# Reading a Metallopeptidase Surface: Substitutions in a 64-Residue Minibinder

The surface that the binder covers is mostly helical and mostly greasy, with leucines, valines and phenylalanines lining its middle. Around them sits a good deal of positive charge, carried by arginines both on the helices and in a neighbouring loop. A binder here has to satisfy two tastes at once: oil in the centre, and a suitable partner for arginine at the rim.

The target is a YgjP-like metallopeptidase domain-containing protein from Bacteria candidate phyla.

Target sequence: MKRQTERFFCTYASVYQKTVVCQKTGIIICVTQSLFIRLLKFRRKSPKDYLRCKEAARDLVLTRLNYFNSFYSFTWNRIAIKNTTRRWGSCSKKRNLNFCYKVVLLDPGLADYIIVHELCHLGQFNHSAKYWELVARAIPDYKKQRLQLKAMSISRRYS

The binder is a small three-helix protein.

Starting binder sequence: MTAEEYRALRRYKQSPEFLALMAEGERIYRRARGRDRDRVLELVARELDRELRRRGIPNPFPPR

The two are predicted to dock like this:
Amino acid sequence: MKRQTERFFCTYASVYQKTVVCQKTGIIICVTQSLFIRLLKFRRKSPKDYLRCKEAARDLVLTRLNYFNSFYSFTWNRIAIKNTTRRWGSCSKKRNLNFCYKVVLLDPGLADYIIVHELCHLGQFNHSAKYWELVARAIPDYKKQRLQLKAMSISRRYS
Amino acid sequence: MTAEEYRALRRYKQSPEFLALMAEGERIYRRARGRDRDRVLELVARELDRELRRRGIPNPFPPR
């Protein structure tokens, strides 16, 4: 067991230099997001995780909502940060926006996509062509983030 | 976690040190099987915790 630990970290310095060279390709970003989500799912859950992250998640969501809403000029009723395992966010017909606190742990592009996804429901309830036109106004390459989220799995067991 | 601490975490996740750790961890994880995968995740989590502590950044996924 300890020999595997020592071998694992023996290569860290050599990978450091390769990582710097490869950052231009974007391949490293895909790999790092996958393992990071596994680490998040692997950790023991704590009631303190939500409380620990709630304020940062609220600040993130509010800041990004206000930024992206410059594209739409929508209004919303309430914003809540939830401790949930079912979905990253939601928008009710009463214009209540809800977001999982774990959005604060995602890469900025994925977090932004989730925020814009719910914001655009203030303009279109269904995921119609018009809805995706709204999304594309703020995030022209939103399909990239959709694919990344599709490849990810979030359940109660891992949260 | 404060907004400032969150911004520090975000900057770290863009650093060569973080990217290298994730890339090497993913490489080893994909070769591992069964319980060895959990062991790889544990080793990566410990190294990540060490790096975050050195930088004064709260760790949102502390090791076991």
């Amino acid at each position: 067991m300890k020999r595997q630990t020592e071998r694992f970290f023996c290569t860290y310095a050599s990978v450091y230099q390769k990582t710097v060279v490869c950052q231009k390709t974007g391949i490293i970003i895909c790999v790092t997001q996958s393992l990071f989500i596994r680490l998040l799912k692997f950790r023991r859950k704590s009631p303190k995780d939500y409380l620990r992250c709630k304020e940062a998640a609220r600040d993130l969501v509010l800041t990004r909502l206000n930024y992206f809403n410059s594209f739409y000029s929508f209004t919303w009723n309430r914003i809540a940060i939830k401790n949930t395992t079912r979905r990253w966010g939601s928008c009710s017909k009463k214009r209540n926006l809800n977001f999982c606190y774990k959005v604060v742990l995602l890469d900025p592009g994925l977090a932004d996509y989730i925020i814009v996804h719910e914001l655009c429901h203030l303009g279109q309830f269904n995921h119609s062509a018009k809805y995706w036109e709204l999304v594309a106004r703020a995030i022209p390459d939103y399909k990239k983030q959709r694919l990344q989220l599709k490849a990810m799995s979030i359940s109660r067991r891992y949260s | 976690m404060t907004a400032e601490e969150y911004r520090a975490l975000r900057r770290y996740k863009q650093s060569p040190e973080f990217l290298a750790l994730m890339a090497e961890g993913e490489r080893i994880y994909r070769r591992a099987r069964g319980r060895d995968r959990d062991r790889v995740l544990e080793l990566v989590a410990r190294e990540l915790d060490r790096e975050l502590r050195r930088r004064g950044i709260p760790n949102p996924f502390p090791p076991r």

Every structure and every binding outcome described here comes from computer prediction, not from an experiment.

On the target, Leu35, Phe36, Leu39 and Phe42 form much of the greasy middle, with Leu105 nearby. Arg38, Arg43, Arg44 and Arg52 supply positive charge. In the starting pose, the binder's second helix lays Phe18, Met22, Glu26 and Tyr29 across this area, its third helix adds Leu41 and Val44, and its C-terminal tail runs past the arginine loop. Each round changes one or two binder residues in the current lead.

## Leucine 19 to phenylalanine, alanine 45 to proline

Leu19, on the second helix, touches the target's Thr19. Ala45, on the third, only grazes Leu39. What happens when both side chains become larger?

Prediction: the new version outperforms the start in silico, by a plain margin, and both substitutions carry forward. Pro45 now rests against Leu39, while Phe19 has no lasting target contact. The binder also shifts: Met1 reaches Val104, and Pro62 meets Arg43 and Arg52, while Tyr6 loses Ala56 and Leu60. The gain may come partly from this resettling, and the pair cannot be divided.

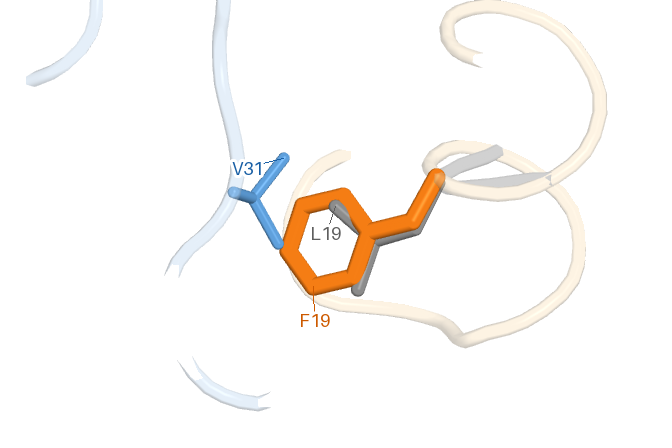
Close-up of leucine 19 to phenylalanine, with the old side chain in gray, the new one in orange and the target's Val31 in blue. In every panel, a dashed line is a polar contact in that particular model; a bond that most other predictions lack is treated as absent in the text.

## Arginine 31 to glutamate, aspartate 38 to alanine

Arg31 makes no lasting contact with the target. Asp38, at the third helix, lies against the target's Phe42 and Tyr158. Does the interface tolerate a reversed charge at one site and a trimmed side chain at the other?

Prediction: the double change underperforms in silico by a wide margin, and the current lead stands. The model finds no placement it trusts, so there are no new contacts to read. Alanine offers less surface to Phe42 than aspartate does, which may contribute, but the share of each substitution is unknown.

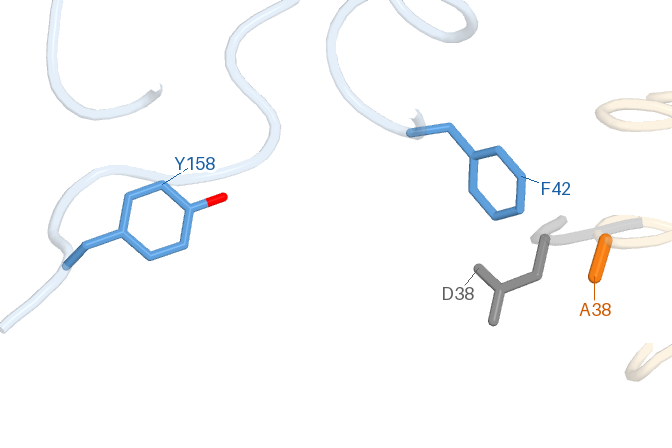
Close-up of aspartate 38 to alanine, with the target's Phe42 and Tyr158.

## Isoleucine 28 to glutamine, tyrosine 29 to aspartate

These neighbours sit on the second helix. Ile28 brushes the target's Tyr12, and Tyr29 lies against Arg38. Aspartate could in principle attract that arginine. Is that a fair exchange for an aromatic ring?

Prediction: this version is much less likely to bind, by the model, and is set aside. Its pose is too uncertain to interpret. A plausible reading is that two polar side chains give up apolar surface that the helix needs, though the round cannot say which loss matters more.

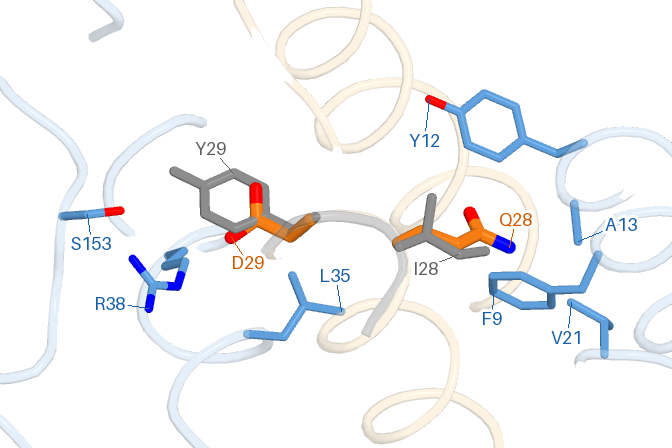
Close-up of tyrosine 29 to aspartate and isoleucine 28 to glutamine, laid onto the earlier design's pose, with the target's Phe9, Tyr12, Ala13, Val21, Leu35, Arg38 and Ser153.

## Arginine 64 to glutamine

Arg64 is the binder's last residue, in the C-terminal tail. It sits close to the target's Arg43 and Arg44, positive beside positive. What does a neutral, polar side chain do there?

Prediction: binding is predicted to improve by a large margin, and Gln64 joins the current lead. Its side chain lies against both arginines and hydrogen-bonds to the backbone of Arg44. Since this substitution is made alone, the gain belongs to it, and relief from like-charge repulsion is the likely reason.

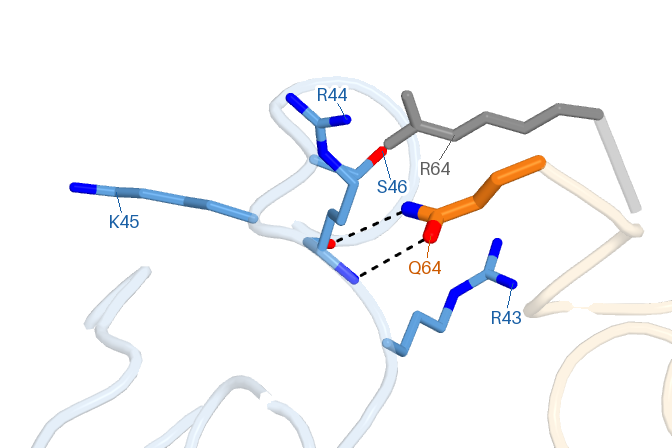
Close-up of arginine 64 to glutamine, with the target's Arg43, Arg44, Lys45 and Ser46.

## Valine 44 to phenylalanine, proline 60 to methionine

Val44, on the third helix, nestles against Leu35 and Leu39 of the target. Pro60, in the tail, touches Leu105. Both replacements are greasy too. Is greasiness enough?

Prediction: predicted binding is far weaker, and neither substitution is kept. The modelled pose is unreliable. Phenylalanine is much bulkier than valine and may not fit the same space, but methionine 60 could equally be at fault.

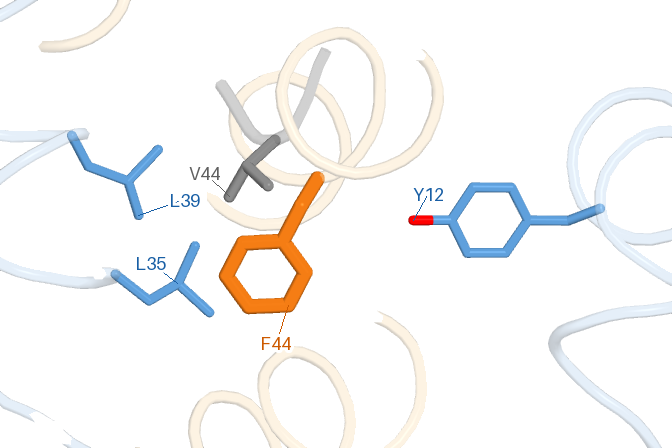
Close-up of valine 44 to phenylalanine, with the target's Tyr12, Leu35 and Leu39.

## Tyrosine 29 to serine, valine 44 to phenylalanine

Phenylalanine 44 returns with a different companion. Tyr29 packs against Leu35 and Arg38 and hydrogen-bonds to Arg38; Val44 still rests on Leu35 and Leu39. Can a small hydroxyl side chain stand in for tyrosine?

Prediction: the pair is expected to bind much more weakly, and the current lead is unchanged. Ser29 barely reaches Arg38, whereas Phe44 keeps both leucines. The binder shifts, and Lys13 loses its salt bridge with Asp107. Serine is probably too small to replace the ring, though the blame remains shared.

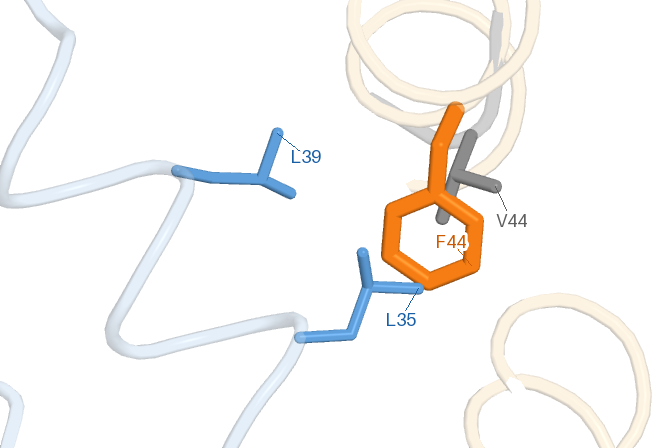
Close-up of valine 44 to phenylalanine, with the old binder laid onto the new pose and the target's Leu35 and Leu39.

## Tyrosine 29 to glutamate

Now position 29 changes alone. Tyrosine offers a ring against Leu35 and Arg38, plus a hydrogen bond to Arg38. Glutamate offers a negative charge and a longer reach than aspartate. Which does this spot prefer?

Prediction: glutamate is predicted to impair binding severely, so Tyr29 stays. The salt bridge with Arg38 does form, yet contact with Leu35 disappears, and Asp38 and Glu42 both come away from Phe42 as the pose moves. It seems that charge pairing does not make up for the lost aromatic surface.

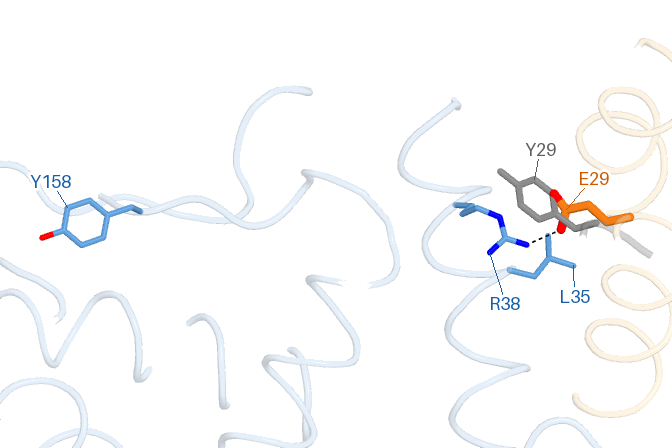
Close-up of tyrosine 29 to glutamate, with the target's Leu35, Arg38 and Tyr158.

## Aspartate 36 to asparagine, proline 63 to glycine

Asp36 has no lasting target contact, and Pro63, in the tail, only skims Arg43. With so little touching the target, how much can these two matter?

Prediction: a great deal, by the model, which puts this version far below the current lead. It offers no dependable pose. The earlier contacts do not explain so large a drop, and the two effects cannot be told apart.

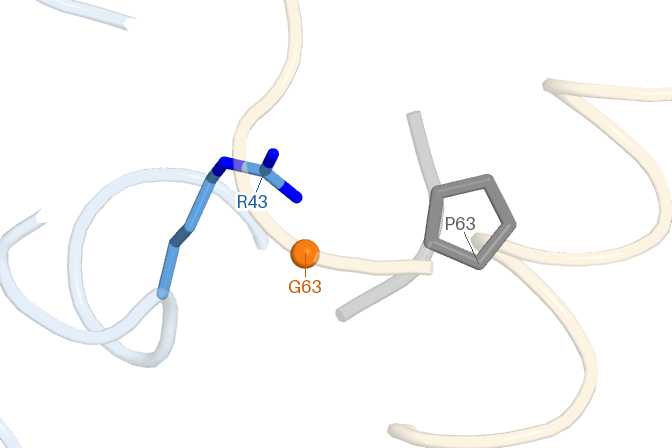
Close-up of proline 63 to glycine, laid onto the earlier design's pose, with the target's Arg43.

## Leucine 41 to aspartate, glutamate 51 to aspartate

Leu41, on the third helix, packs against Arg38, Leu39 and Phe42. Glu51 touches nothing on the target. An acid at position 41 would again face Arg38. Does the attraction pay this time?

Prediction: in silico, the double change falls well short, and Leu41 and Glu51 remain. Asp41 does gain a salt bridge with Arg38, but Glu26 loses its own, and Phe42 loses Asp38 and Glu42. Putting a charge where leucine met greasy neighbours is the likelier cause, since residue 51 has no lasting target contact before or after.

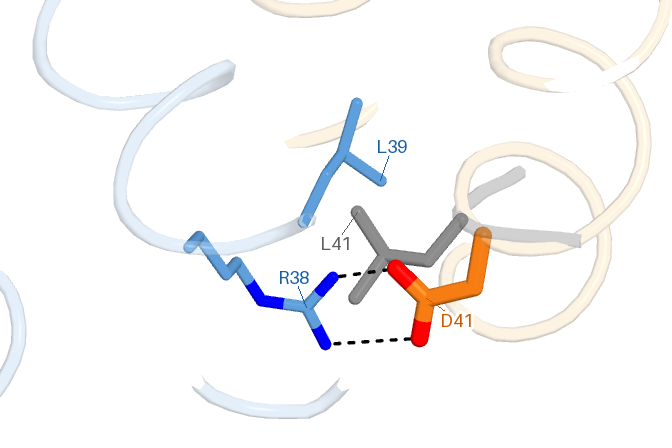
Close-up of leucine 41 to aspartate, with the old binder laid onto the new pose and the target's Arg38 and Leu39.

## Glutamate 26 to phenylalanine, arginine 39 to glutamine

Glu26 combines two roles on the second helix: it packs on Val31 and forms a salt bridge with Arg38. Arg39, on the third helix, has no lasting contact. What if the acid becomes an aromatic ring?

Prediction: binding is modelled as far weaker, and the current lead holds. No trustworthy pose emerges. Phenylalanine cannot pair with Arg38's charge, which may be costly, but the change at 39 clouds the verdict.

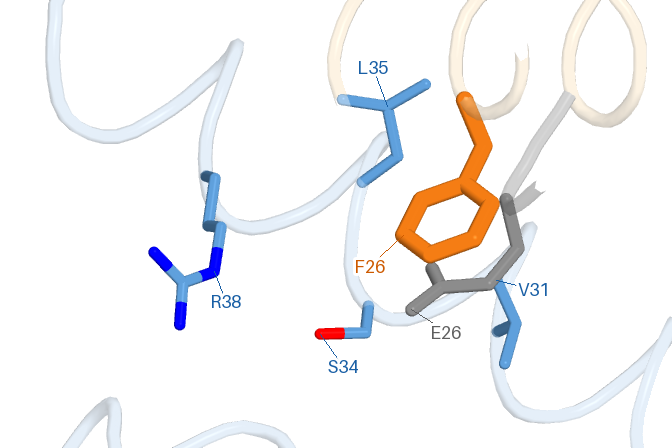
Close-up of glutamate 26 to phenylalanine, with the target's Val31, Ser34, Leu35 and Arg38.

## Leucine 9 to alanine, arginine 50 to methionine

Leu9, on the first helix, lightly meets Leu105. Arg50, on the third, makes no lasting contact. Is either residue doing more than its contacts suggest?

Prediction: at least one appears to be, because this version is much less likely to bind, by the model. Neither substitution survives. The pose is not clear enough to examine, and the known contacts leave the size of the loss unexplained.

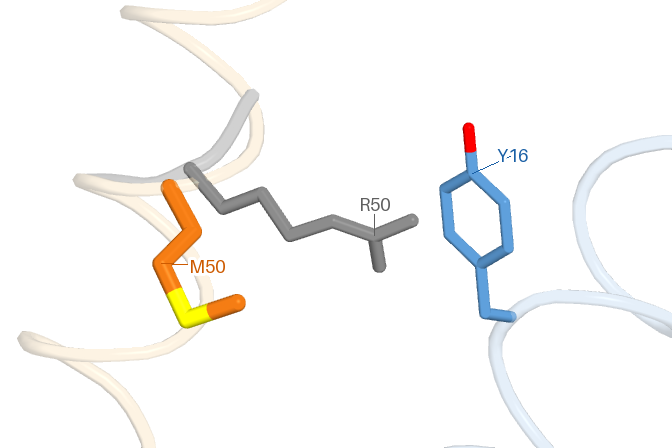
Close-up of arginine 50 to methionine, laid onto the earlier design's pose, with the target's Tyr16.

## Arginine 39 to serine

Position 39 now changes by itself. Arg39 still has no lasting contact with the target. Does a shorter, neutral side chain go unnoticed?

Prediction: it does not; serine underperforms in silico by a wide margin, and Arg39 stays. Ser39 touches nothing on the target either, and the one recorded difference is a gain, with Phe61 reaching Leu40. The contacts offer no explanation, but the loss clearly belongs to this substitution.

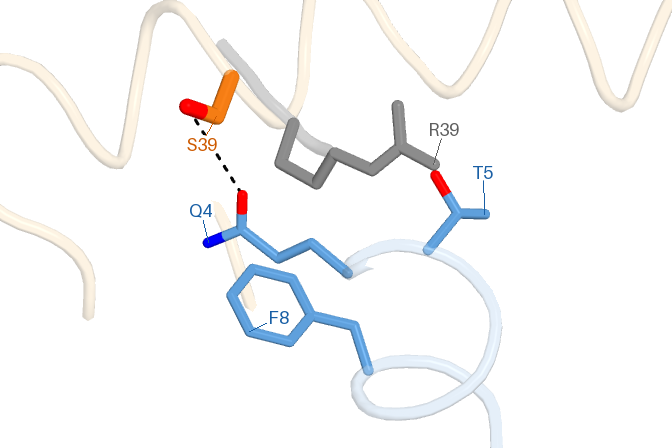
Close-up of arginine 39 to serine, with the target's Gln4, Thr5 and Phe8.

## Glutamate 24 to arginine, glutamine 64 to arginine

Glu24, on the second helix, packs on Val15. Gln64 lies against Arg43 and Arg44 and hydrogen-bonds to the backbone of Arg44. What do two added positive charges do?

Prediction: this combination is expected to bind far more weakly, and both positions keep their current residues. Arg24 finds no lasting contact. Arg64 hydrogen-bonds to Ser46 but again crowds Arg43 and Arg44 with like charge, a probable part of the loss. How much arginine 24 adds is unknown.

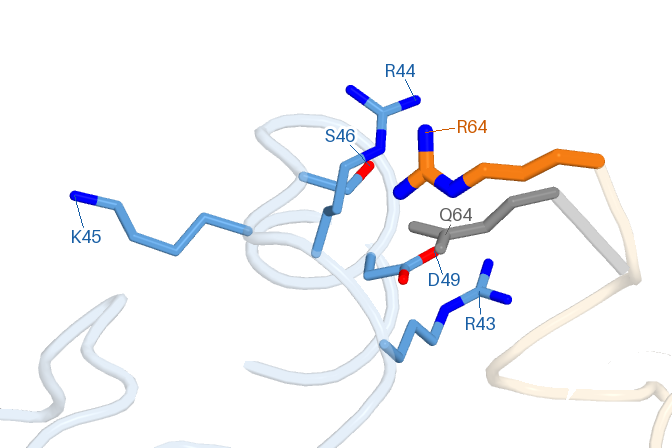
Close-up of glutamine 64 to arginine, with the old binder laid onto the new pose and the target's Arg43, Arg44, Lys45, Ser46 and Asp49.

## Isoleucine 28 to phenylalanine, glutamate 42 to glutamine

Ile28 packs against the target's Phe8, and Glu42, on the third helix, against Phe42. One substitution adds an aromatic ring; the other removes a charge while nearly keeping the size. Does either suit its place?

Prediction: together they are predicted to impair binding badly, and the current lead stays as it is. Phe28 loses its lasting contact, while Gln42 keeps Phe42. Met1 also leaves Ala56, and Leu41 leaves Arg38. The larger ring may fit poorly at 28, but these changes account for the result only in part.

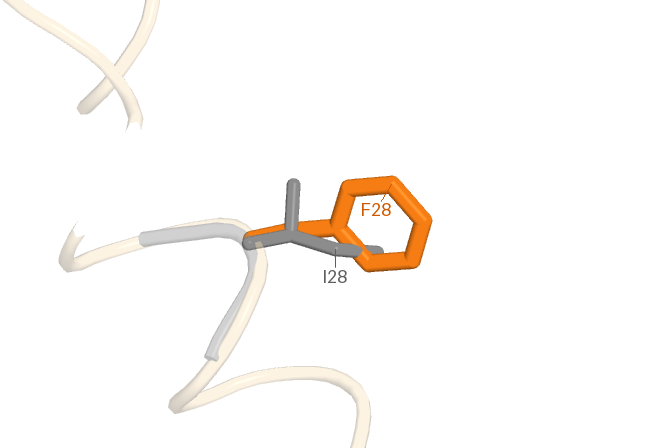
Close-up of isoleucine 28 to phenylalanine, with the old binder laid onto the new pose and no target residue close enough to be drawn.

## Arginine 10 to glutamine, phenylalanine 61 to isoleucine

Arg10, on the first helix, rests on Pro108. Phe61, in the tail, packs against Phe36, Arg43 and Leu105, and its backbone hydrogen-bonds to Arg43. What follows when the first loses its charge and the second its ring?

Prediction: predicted binding is plainly stronger, and both substitutions enter the current lead. The side chain of Gln10 hydrogen-bonds to the backbone of Leu106 and keeps Pro108. Ile61 retains its backbone bond, Arg43 and Leu105, giving up Phe36 and gaining Asp49. The extra polar contact at 10 may help, though the credit cannot be split.

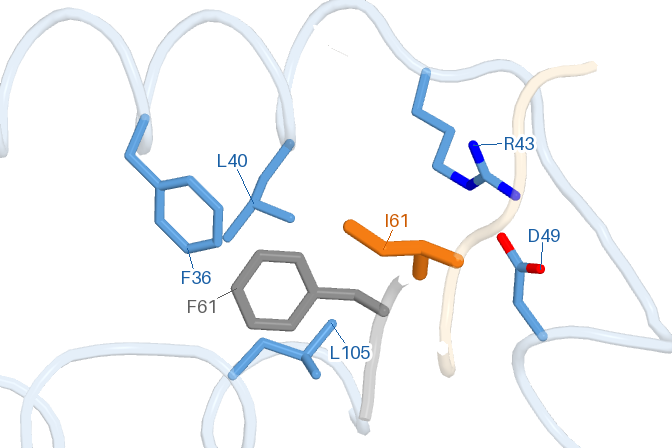
Close-up of phenylalanine 61 to isoleucine, with the target's Phe36, Leu40, Arg43, Asp49 and Leu105.

## Glutamate 24 to leucine, leucine 41 to phenylalanine

In this pose Glu24 has no lasting contact, and Leu41 packs on Leu39 and Phe42. Both positions now receive greasy side chains. Does more oil help?

Prediction: by the model, this version is much less likely to bind, and it is dropped. Its placement is uncertain. Phenylalanine may be too bulky for leucine's space at 41, but leucine 24 could also be responsible.

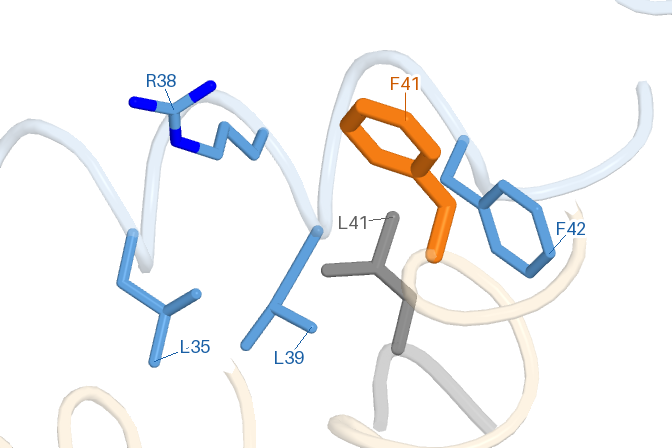
Close-up of leucine 41 to phenylalanine, laid onto the earlier design's pose, with the target's Leu35, Arg38, Leu39 and Phe42.

## Phenylalanine 19 to methionine

Phe19, carried since the first round, now packs on Thr32. Methionine is also apolar, but flexible and without a ring. Does the ring itself matter?

Prediction: hardly at all; the two versions come out level in silico, and the current lead keeps Phe19. Met19 also packs on Thr32. Glu47 gains Phe9 while Met1 loses Val104. Apolar character probably matters more here than aromaticity.

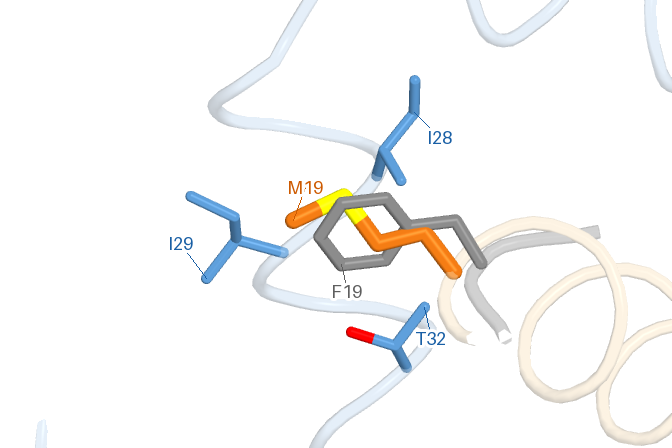
Close-up of phenylalanine 19 to methionine, with the target's Ile28, Ile29 and Thr32.

## The design that stands at the end

The overall best is the starting binder with Gln10, Phe19, Pro45, Ile61 and Gln64. It is predicted to bind far better than the start, with a confidently modelled interface.

Final binder sequence: MTAEEYRALQRYKQSPEFFALMAEGERIYRRARGRDRDRVLELVPRELDRELRRRGIPNPIPPQ

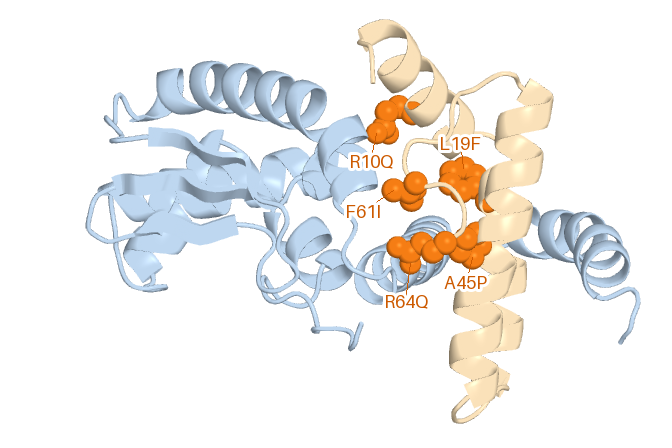
The whole final complex, with the target in pale blue, the binder in pale orange and the side chains that differ from the start as orange spheres.

## What this target wants from a binder

The predictions favor a greasy core with carefully placed polar partners. On the second helix, Phe18 and Met22 cover the target's Phe36 and its neighbours, and Tyr29 meets Arg38. Position 29 gives the firmest lesson there: glutamate alone is heavily penalized despite its salt bridge, and aspartate and serine also fail, though in company. An aromatic ring looks worth keeping.

On the third helix, the predictions favor leucine at 41 and valine at 44, against Leu39 and its neighbours. Aspartate and phenylalanine at 41, and phenylalanine at 44, appear only in losing pairs, so the case against them is strong but not isolated. Position 19 accepts phenylalanine or methionine equally well.

Near Arg43 and Arg44, a neutral polar side chain is favored over a positive one. Glutamine 64 wins alone, and arginine's return coincides with a large loss. Glutamine 10 and isoleucine 61 look useful as a pair. Glu26 and Lys13 form salt bridges with Arg38 and Asp107 in the final pose; keeping them seems sensible, although Lys13 is never varied and Glu26 only alongside another change.

Finally, a residue that touches nothing is not necessarily free to change. Arg39 shows this most clearly: replacing it with serine, alone, brings a large predicted loss that the contacts do not explain.